# Fitting an antibody Fv to a Streptomyces subtilisin inhibitor domain-containing protein

A surface that mixes nonpolar and charged groups poses a double problem: a binder must cover the former while replacing the hydrogen bonds that the latter made with water. The site studied here, on a subtilisin inhibitor domain-containing protein from Streptomyces, was such a surface. Its strands displayed tryptophan, methionine and valine among threonine, glutamine and arginine, while its loops offered acidic side chains and exposed backbone.

Target sequence: MKKVAHLALAALTTVSLVGLASPSADAATKWYCSGNLTKRCISHSGAKVTVKFSNTTSKSAKGQFGVTCAGPDGQDAKVLKDGTIPGYDTFSKSYTCPKGFRDHATGWQMSNGKVYRTPELKF

Starting Fv: VH: QITLKESGPTLVKPTQTLTLTCTVSGFSLTKAQVNWIRQPPGKALEWLGVIYARGRPLYNAAFMSRLTITKDNSKNQVVLTMNNMDPVDTATYYCARTVRLGPGAYIDYWGQGTLVTVSS VL: DIQMTQSPSSLSASVGDRVTITCKASQDIYFFLAWYQQKPGKAPKLLIYDASSRFTGVPDRFSGSGYGTDFTFTISSLQPEDIATYFCQQNYLYRLTFGQGTKLEIK

All structures and outcomes were computed rather than measured, with each binding change reflecting how a structure prediction model rated the variant's interface. Numbering is sequential along each chain. Binder residues carry the prefix VH or VL, and unprefixed residues belong to the target.

## 1. VL F31L

The predicted change in binding for VL F31L was a large decrease. In the starting design, VL Phe31 of CDR-L1 rested against Trp108 and Val115; with leucine, the Fv could not be placed with confidence. Leucine is hydrophobic but lacks a flat ring, which may have been needed against the tryptophan. The starting design was retained.

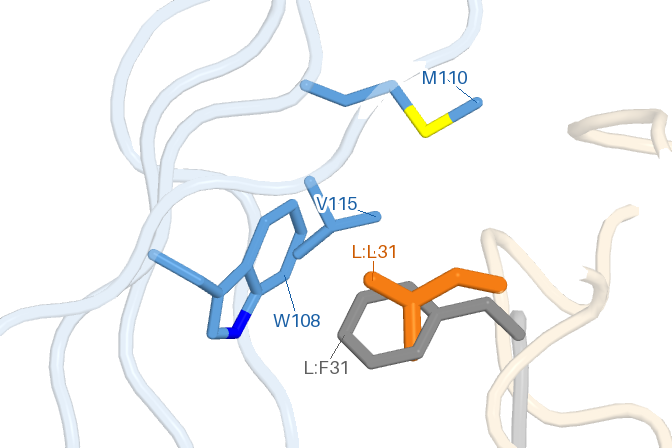
VL F31L is shown with the old side chain in gray, the new one in orange, and target residues Trp108, Met110 and Val115 in blue. Each close-up shows one of several predicted models, with close polar atoms joined by dashes; the text goes by what most predictions agree on, which may be fewer bonds.

## 2. VH R56K and VL S52T

When VH R56K and VL S52T were applied, binding was predicted to stay roughly flat. In CDR-H2, VH Lys56 formed a salt bridge with Asp73, where arginine had only grazed Pro72. In CDR-L2, VL Thr52 lost the serine's hydrogen bond to the Gly113 backbone. The gain and loss may have cancelled, and neither mutation was kept.

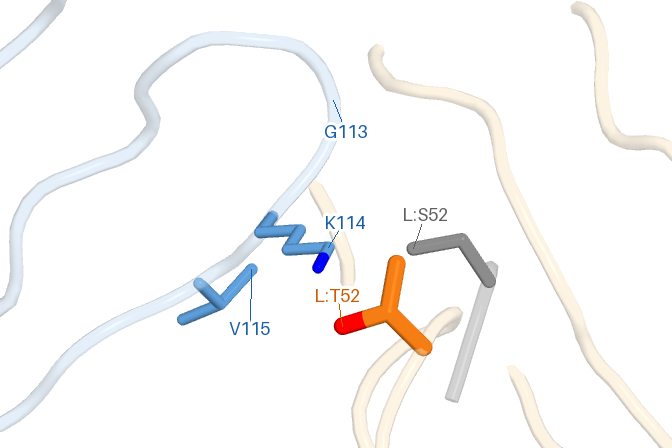
VL S52T is shown beside target residues Gly113, Lys114 and Val115.

## 3. VH G104N and VL F32V

After VH G104N and VL F32V, the Fv was expected to bind far more loosely. VH Gly104 of CDR-H3 had brushed Gln75, while VL Phe32 of CDR-L1 had covered Thr68, Gln75 and Ala77. The candidate had no reliable pose and was dropped. Asparagine may have crowded the loop, or valine may have been too short to replace the ring.

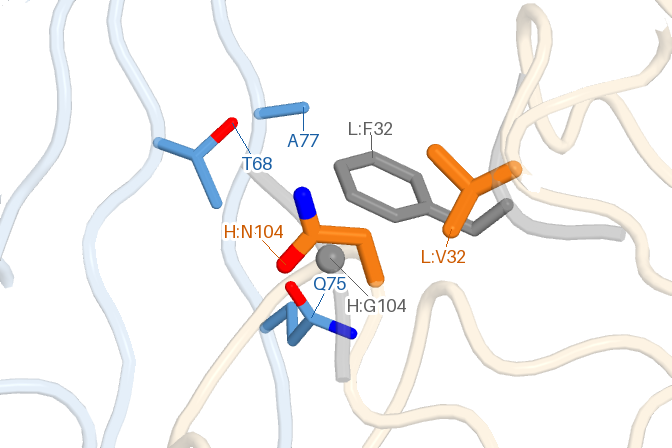
VL F32V and VH G104N are laid onto the earlier design's pose, with target residues Thr68, Gln75 and Ala77.

## 4. VH R100S and VL F31L

Versus the best design so far, the candidate with VH R100S and VL F31L was predicted to be the weaker binder. In CDR-H3, VH Arg100 had lain against His104 and formed a salt bridge with Glu120, whereas serine made no lasting contact. VL Leu31 left Trp108 and met Met110, Gly113 and Val115. The pose shifted, separating VH Tyr52 from Pro72 and VL Phe32 from Ala77. Both mutations were discarded.

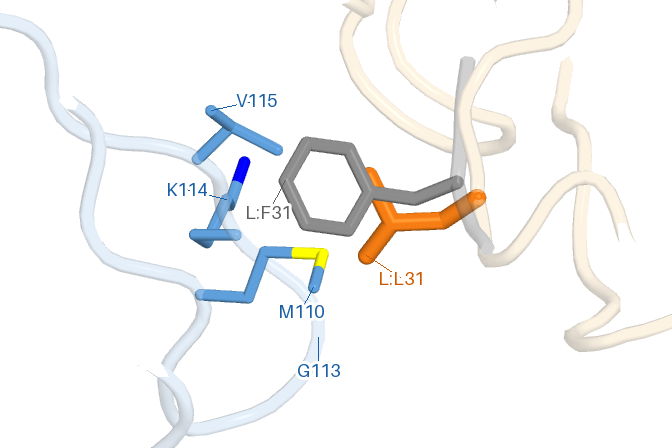
VL F31L is shown with the old binder laid onto the new pose, near target residues Met110, Gly113 and Val115.

## 5. VL F32L and VL Y92F

For VL F32L with VL Y92F, the computed effect on binding was a large decrease. VL Phe32 had packed against Thr68, Gln75 and Ala77, while VL Tyr92 of CDR-L3 had only skimmed that region. No dependable pose emerged. Loss of the VL Phe32 ring was a plausible but unisolated cause, and the pair was rejected.

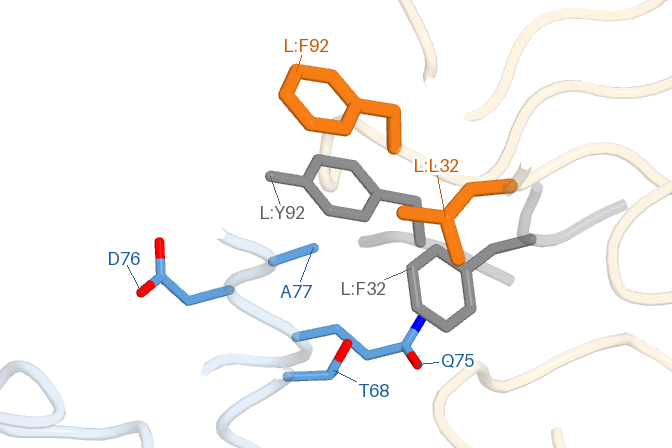
VL F32L and VL Y92F are shown with target residues Thr68, Gln75, Asp76 and Ala77.

## 6. VH R100T and VL N91D

With VH R100T and VL N91D applied, binding was predicted to go down sharply. Threonine removed the charge that had paired with Glu120. Aspartate added a charge in CDR-L3, where the VL Asn91 backbone had hydrogen-bonded to Gln75, and may have been costly to bury. The complex was too uncertain to test either explanation, and the starting design stood.

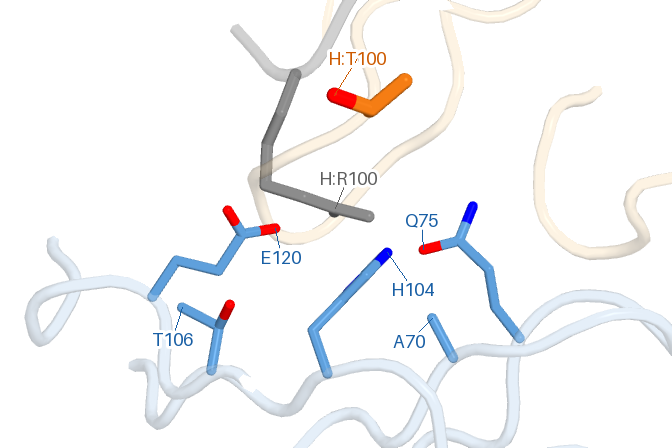
VH R100T is laid onto the earlier design's pose, near target residues His104, Thr106 and Glu120.

## 7. VH R100Y and VH P103S

After VH R100Y and VH P103S, the Fv was predicted to bind far more tightly. VH Tyr100 gave up the salt bridge but still packed against His104 and Glu120, reached Ala70 and hydrogen-bonded to Thr106. Further along CDR-H3, VH Pro103 had rested on Trp108, Val115 and Arg117; serine instead touched Thr106 and made a backbone hydrogen bond to Thr68. Elsewhere, VL Ser53 gained a hydrogen bond to Arg117, while VL Tyr67 left Gln64.

Tyrosine offers both a ring and a hydroxyl to this partly polar strand surface, and replacing proline frees a backbone amide. Either could have helped, so the credit could not be divided. The candidate became the best design so far.

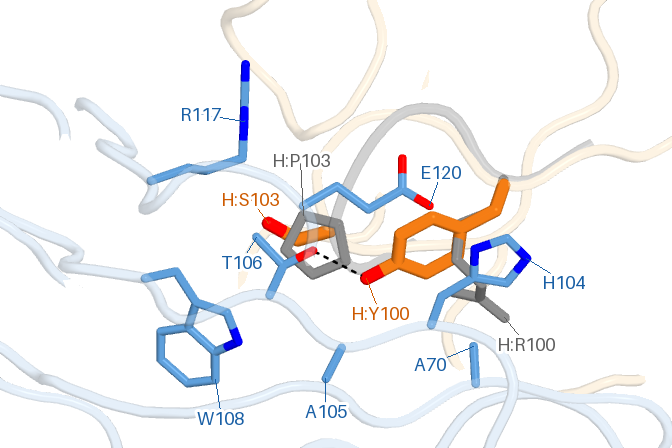
VH R100Y and VH P103S are shown with the old binder laid onto the new pose, near target residues Ala70, His104, Thr106, Trp108 and Glu120.

## 8. VL Y30V

Versus the best design so far, the VL Y30V candidate was modelled as the stronger binder. VL Tyr30 of CDR-L1 had leaned on Val79, whereas valine met Trp108. Across the interface, VH Gln33 gained a hydrogen bond to Gln75 and the VH Ala53 backbone paired with that of Pro72, although some backbone bonds elsewhere were lost. The compact side chain perhaps let the Fv settle differently against the strands. The mutation was carried forward.

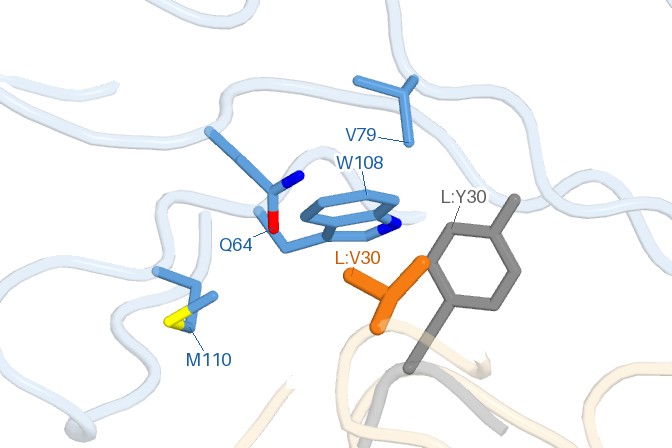
VL Y30V is shown among target residues Gln64, Val79, Trp108 and Met110.

## 9. VH Y52F and VH G102H

The predicted change in binding for VH Y52F with VH G102H was a decrease. VH Phe52 of CDR-H2 lay against Asp73 and Gly74, just as tyrosine had. In CDR-H3, VH His102 turned glycine's faint contacts into a backbone hydrogen bond to Thr106 and packing against Arg117. These contacts did not explain the decline, and the pair was set aside.

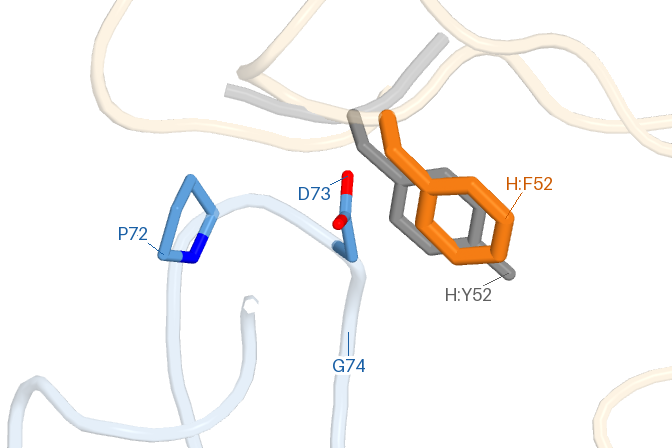
VH Y52F is shown beside target residues Pro72, Asp73 and Gly74.

## 10. VH S103Q and VL Y94F

When VH S103Q and VL Y94F were introduced, computed binding went down steeply. VH Ser103 had hydrogen-bonded to Thr68 through its backbone and also to Arg117, while touching Trp108. VL Tyr94 of CDR-L3 had scarcely reached Gln75 and Phe101. The candidate could not be positioned reliably and was dropped. Glutamine may have been too long for the serine's niche, although its effect was not isolated.

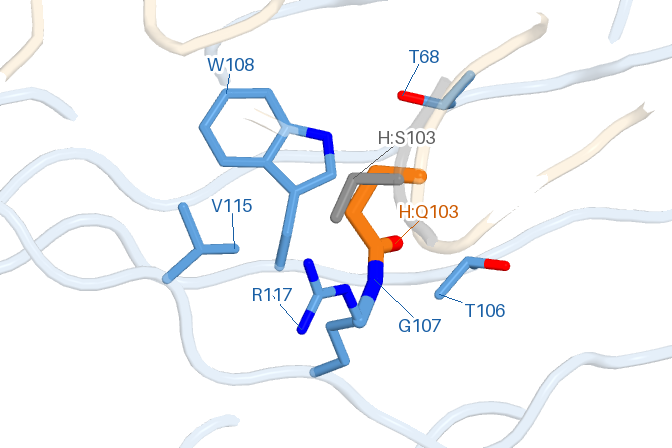
VH S103Q is shown among target residues Thr68, Thr106, Trp108 and Arg117.

## 11. VH Y52F

After VH Y52F alone, the Fv was expected to bind about as before. Either ring packed against Asp73 and Gly74, suggesting that the hydroxyl contributed little in this pose. Tyrosine was retained.

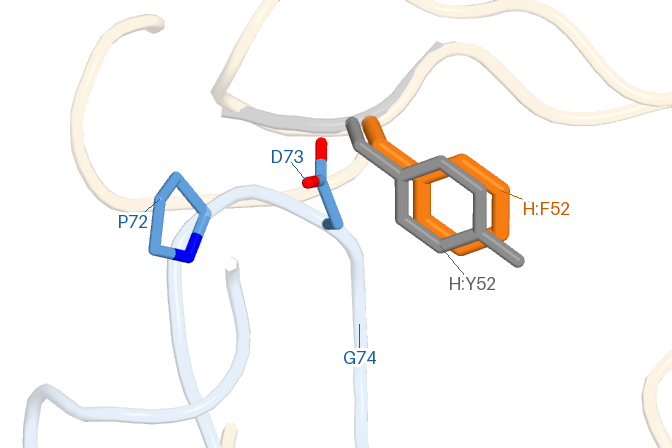
VH Y52F is shown against target residues Pro72, Asp73 and Gly74.

## 12. VH G102H

Versus the best design so far, the VH G102H candidate was predicted to be the weaker binder. Histidine again bonded through its backbone to Thr106 and lay against Arg117, both of which glycine had only grazed, but VH Tyr100 lost its packing against Thr68. The result implicated histidine in the decline of candidate 9, possibly because a side chain here altered how CDR-H3 sat. Glycine was kept.

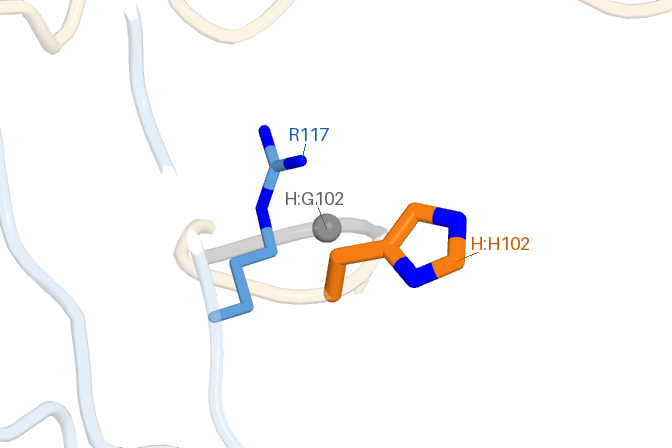
VH G102H is shown next to target residue Arg117.

## 13. VH Q33L

For VH Q33L, the modelled change in binding was a large decrease. VH Gln33 of CDR-H1 had hydrogen-bonded to Gln75, whereas leucine, which has no side-chain amide, merely brushed Pro72. CDR-H2 also rearranged: VH Arg54 lost its backbone pairing with Pro72, and VH Arg56 traded its bond to the Asp73 backbone for a salt bridge. The glutamine therefore appeared to help align VH with this loop, and it was retained.

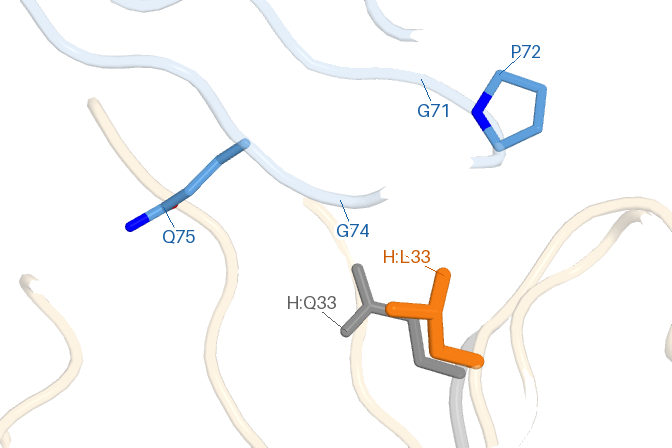
VH Q33L is shown with target residues Gly71, Pro72, Gly74 and Gln75.

## 14. VH R56F

With VH R56F applied, binding was predicted to go down greatly. VH Arg56 had hydrogen-bonded to the Asp73 backbone, but phenylalanine hardly met that residue. The backbone bonds from VH Ala53 and VH Arg54 to Pro72 also vanished, as did the bond from VH Gln33 to Gln75. Despite new contacts elsewhere, a ring with no hydrogen-bond donor seemed ill suited to this acidic loop, and the mutation was rejected.

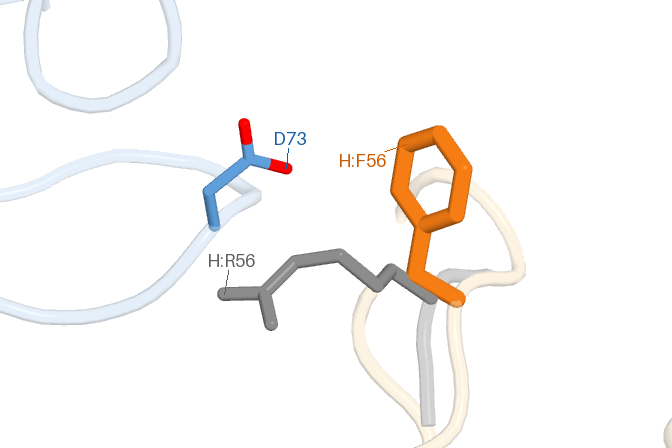
VH R56F is shown beside target residue Asp73.

## 15. VH G104S and VL A51M

After VH G104S and VL A51M, the Fv was expected to bind more tightly. Neither original residue had made a consistent contact. VH Ser104 lightly touched Thr68 and Gln75, while VL Met51 of CDR-L2 reached Met110 and Gly113. VL Asp28 and VL Val30 also engaged Gln64, although VH Tyr100 left Glu120. Methionine's long, flexible side chain plausibly covered nonpolar surface beyond alanine's reach, but it was not tested alone. Both mutations were carried forward.

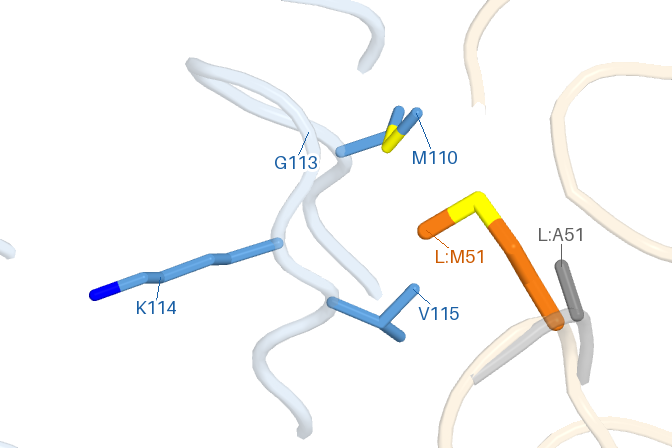
VL A51M is shown with target residues Met110, Gly113, Lys114 and Val115.

## 16. VH A53R and VH G102H

Versus the best design so far, the candidate with VH A53R and VH G102H was predicted to be about an equally good binder. VH Arg53 of CDR-H2 preserved alanine's contacts with Pro72 and added a salt bridge to Asp103. VH His102 again engaged Thr106 and Arg117, while VH Gln33 lost Gln75 and VH Arg54 lost its backbone bond to Pro72. The salt bridge may have offset a cost of histidine. Neither mutation was adopted.

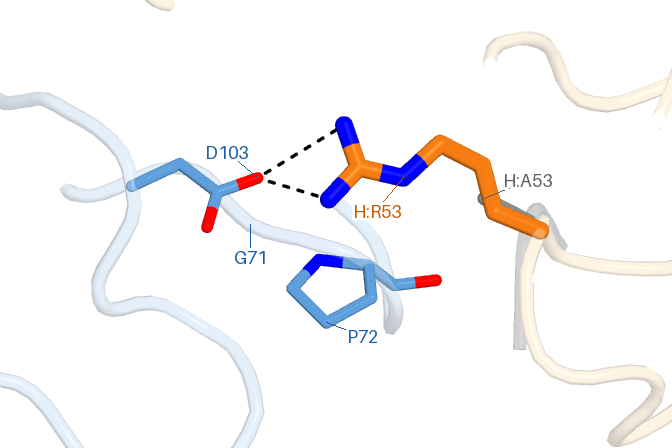
VH A53R is shown near target residues Gly71, Pro72 and Asp103.

## 17. VH Y100H and VL F32L

The computed change in binding for VH Y100H with VL F32L was a large decrease. VH His100 hydrogen-bonded to His104 and Thr106 but lacked tyrosine's packing against Thr68, Ala70 and Thr106. VL Leu32 only skimmed Thr68 and Ala77, where phenylalanine had rested on Ala77 and Trp108. Both smaller side chains apparently covered the strands less well, so either could have been responsible. The pair was discarded.

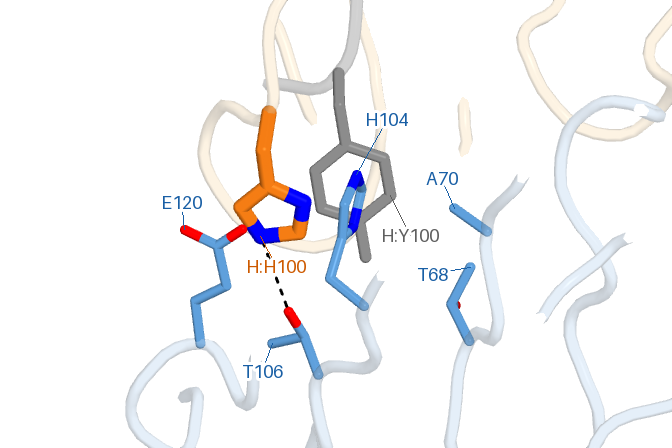
VH Y100H is shown among target residues Thr68, Ala70, His104, Thr106 and Glu120.

## The final design and the preferences of the site

The best design overall was candidate 15, which carried VH R100Y, VH P103S, VH G104S, VL Y30V and VL A51M. Its interface was modelled with confidence, and it was predicted to bind far better than the starting Fv.

Final Fv: VH: QITLKESGPTLVKPTQTLTLTCTVSGFSLTKAQVNWIRQPPGKALEWLGVIYARGRPLYNAAFMSRLTITKDNSKNQVVLTMNNMDPVDTATYYCARTVYLGSSAYIDYWGQGTLVTVSS VL: DIQMTQSPSSLSASVGDRVTITCKASQDIVFFLAWYQQKPGKAPKLLIYDMSSRFTGVPDRFSGSGYGTDFTFTISSLQPEDIATYFCQQNYLYRLTFGQGTKLEIK

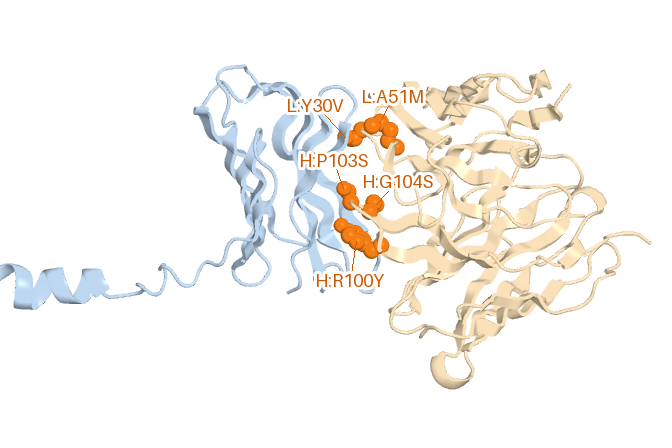
The final complex is shown with the target in pale blue, the binder in pale orange, and side chains that differ from the start as orange spheres.

Over the strands, the predictions favored aromatic rings accompanied by compact residues. VH Tyr100 spanned Thr68, Ala70, His104 and Thr106, with a small polar VH Ser103 beside Trp108 and Arg117. VL Phe31, VL Phe32 and the shorter VL Val30 gathered around Trp108, and VL Met51 extended the nonpolar cover to Met110. From Pro72 to Gln75, the predictions favored hydrogen bonding, supplied by the amide of VH Gln33, a basic side chain at VH position 56 and the CDR-H2 backbone. At VH position 52, either tyrosine or phenylalanine served.

The predictions disfavored leucine at VL position 31, hydrophobic replacements for VH Gln33 or VH Arg56, and histidine alone in place of VH Gly102. Aliphatic residues at VL position 32, glutamine at VH position 103, and serine, threonine or histidine at VH position 100 also fared poorly, although each was tested only alongside another mutation.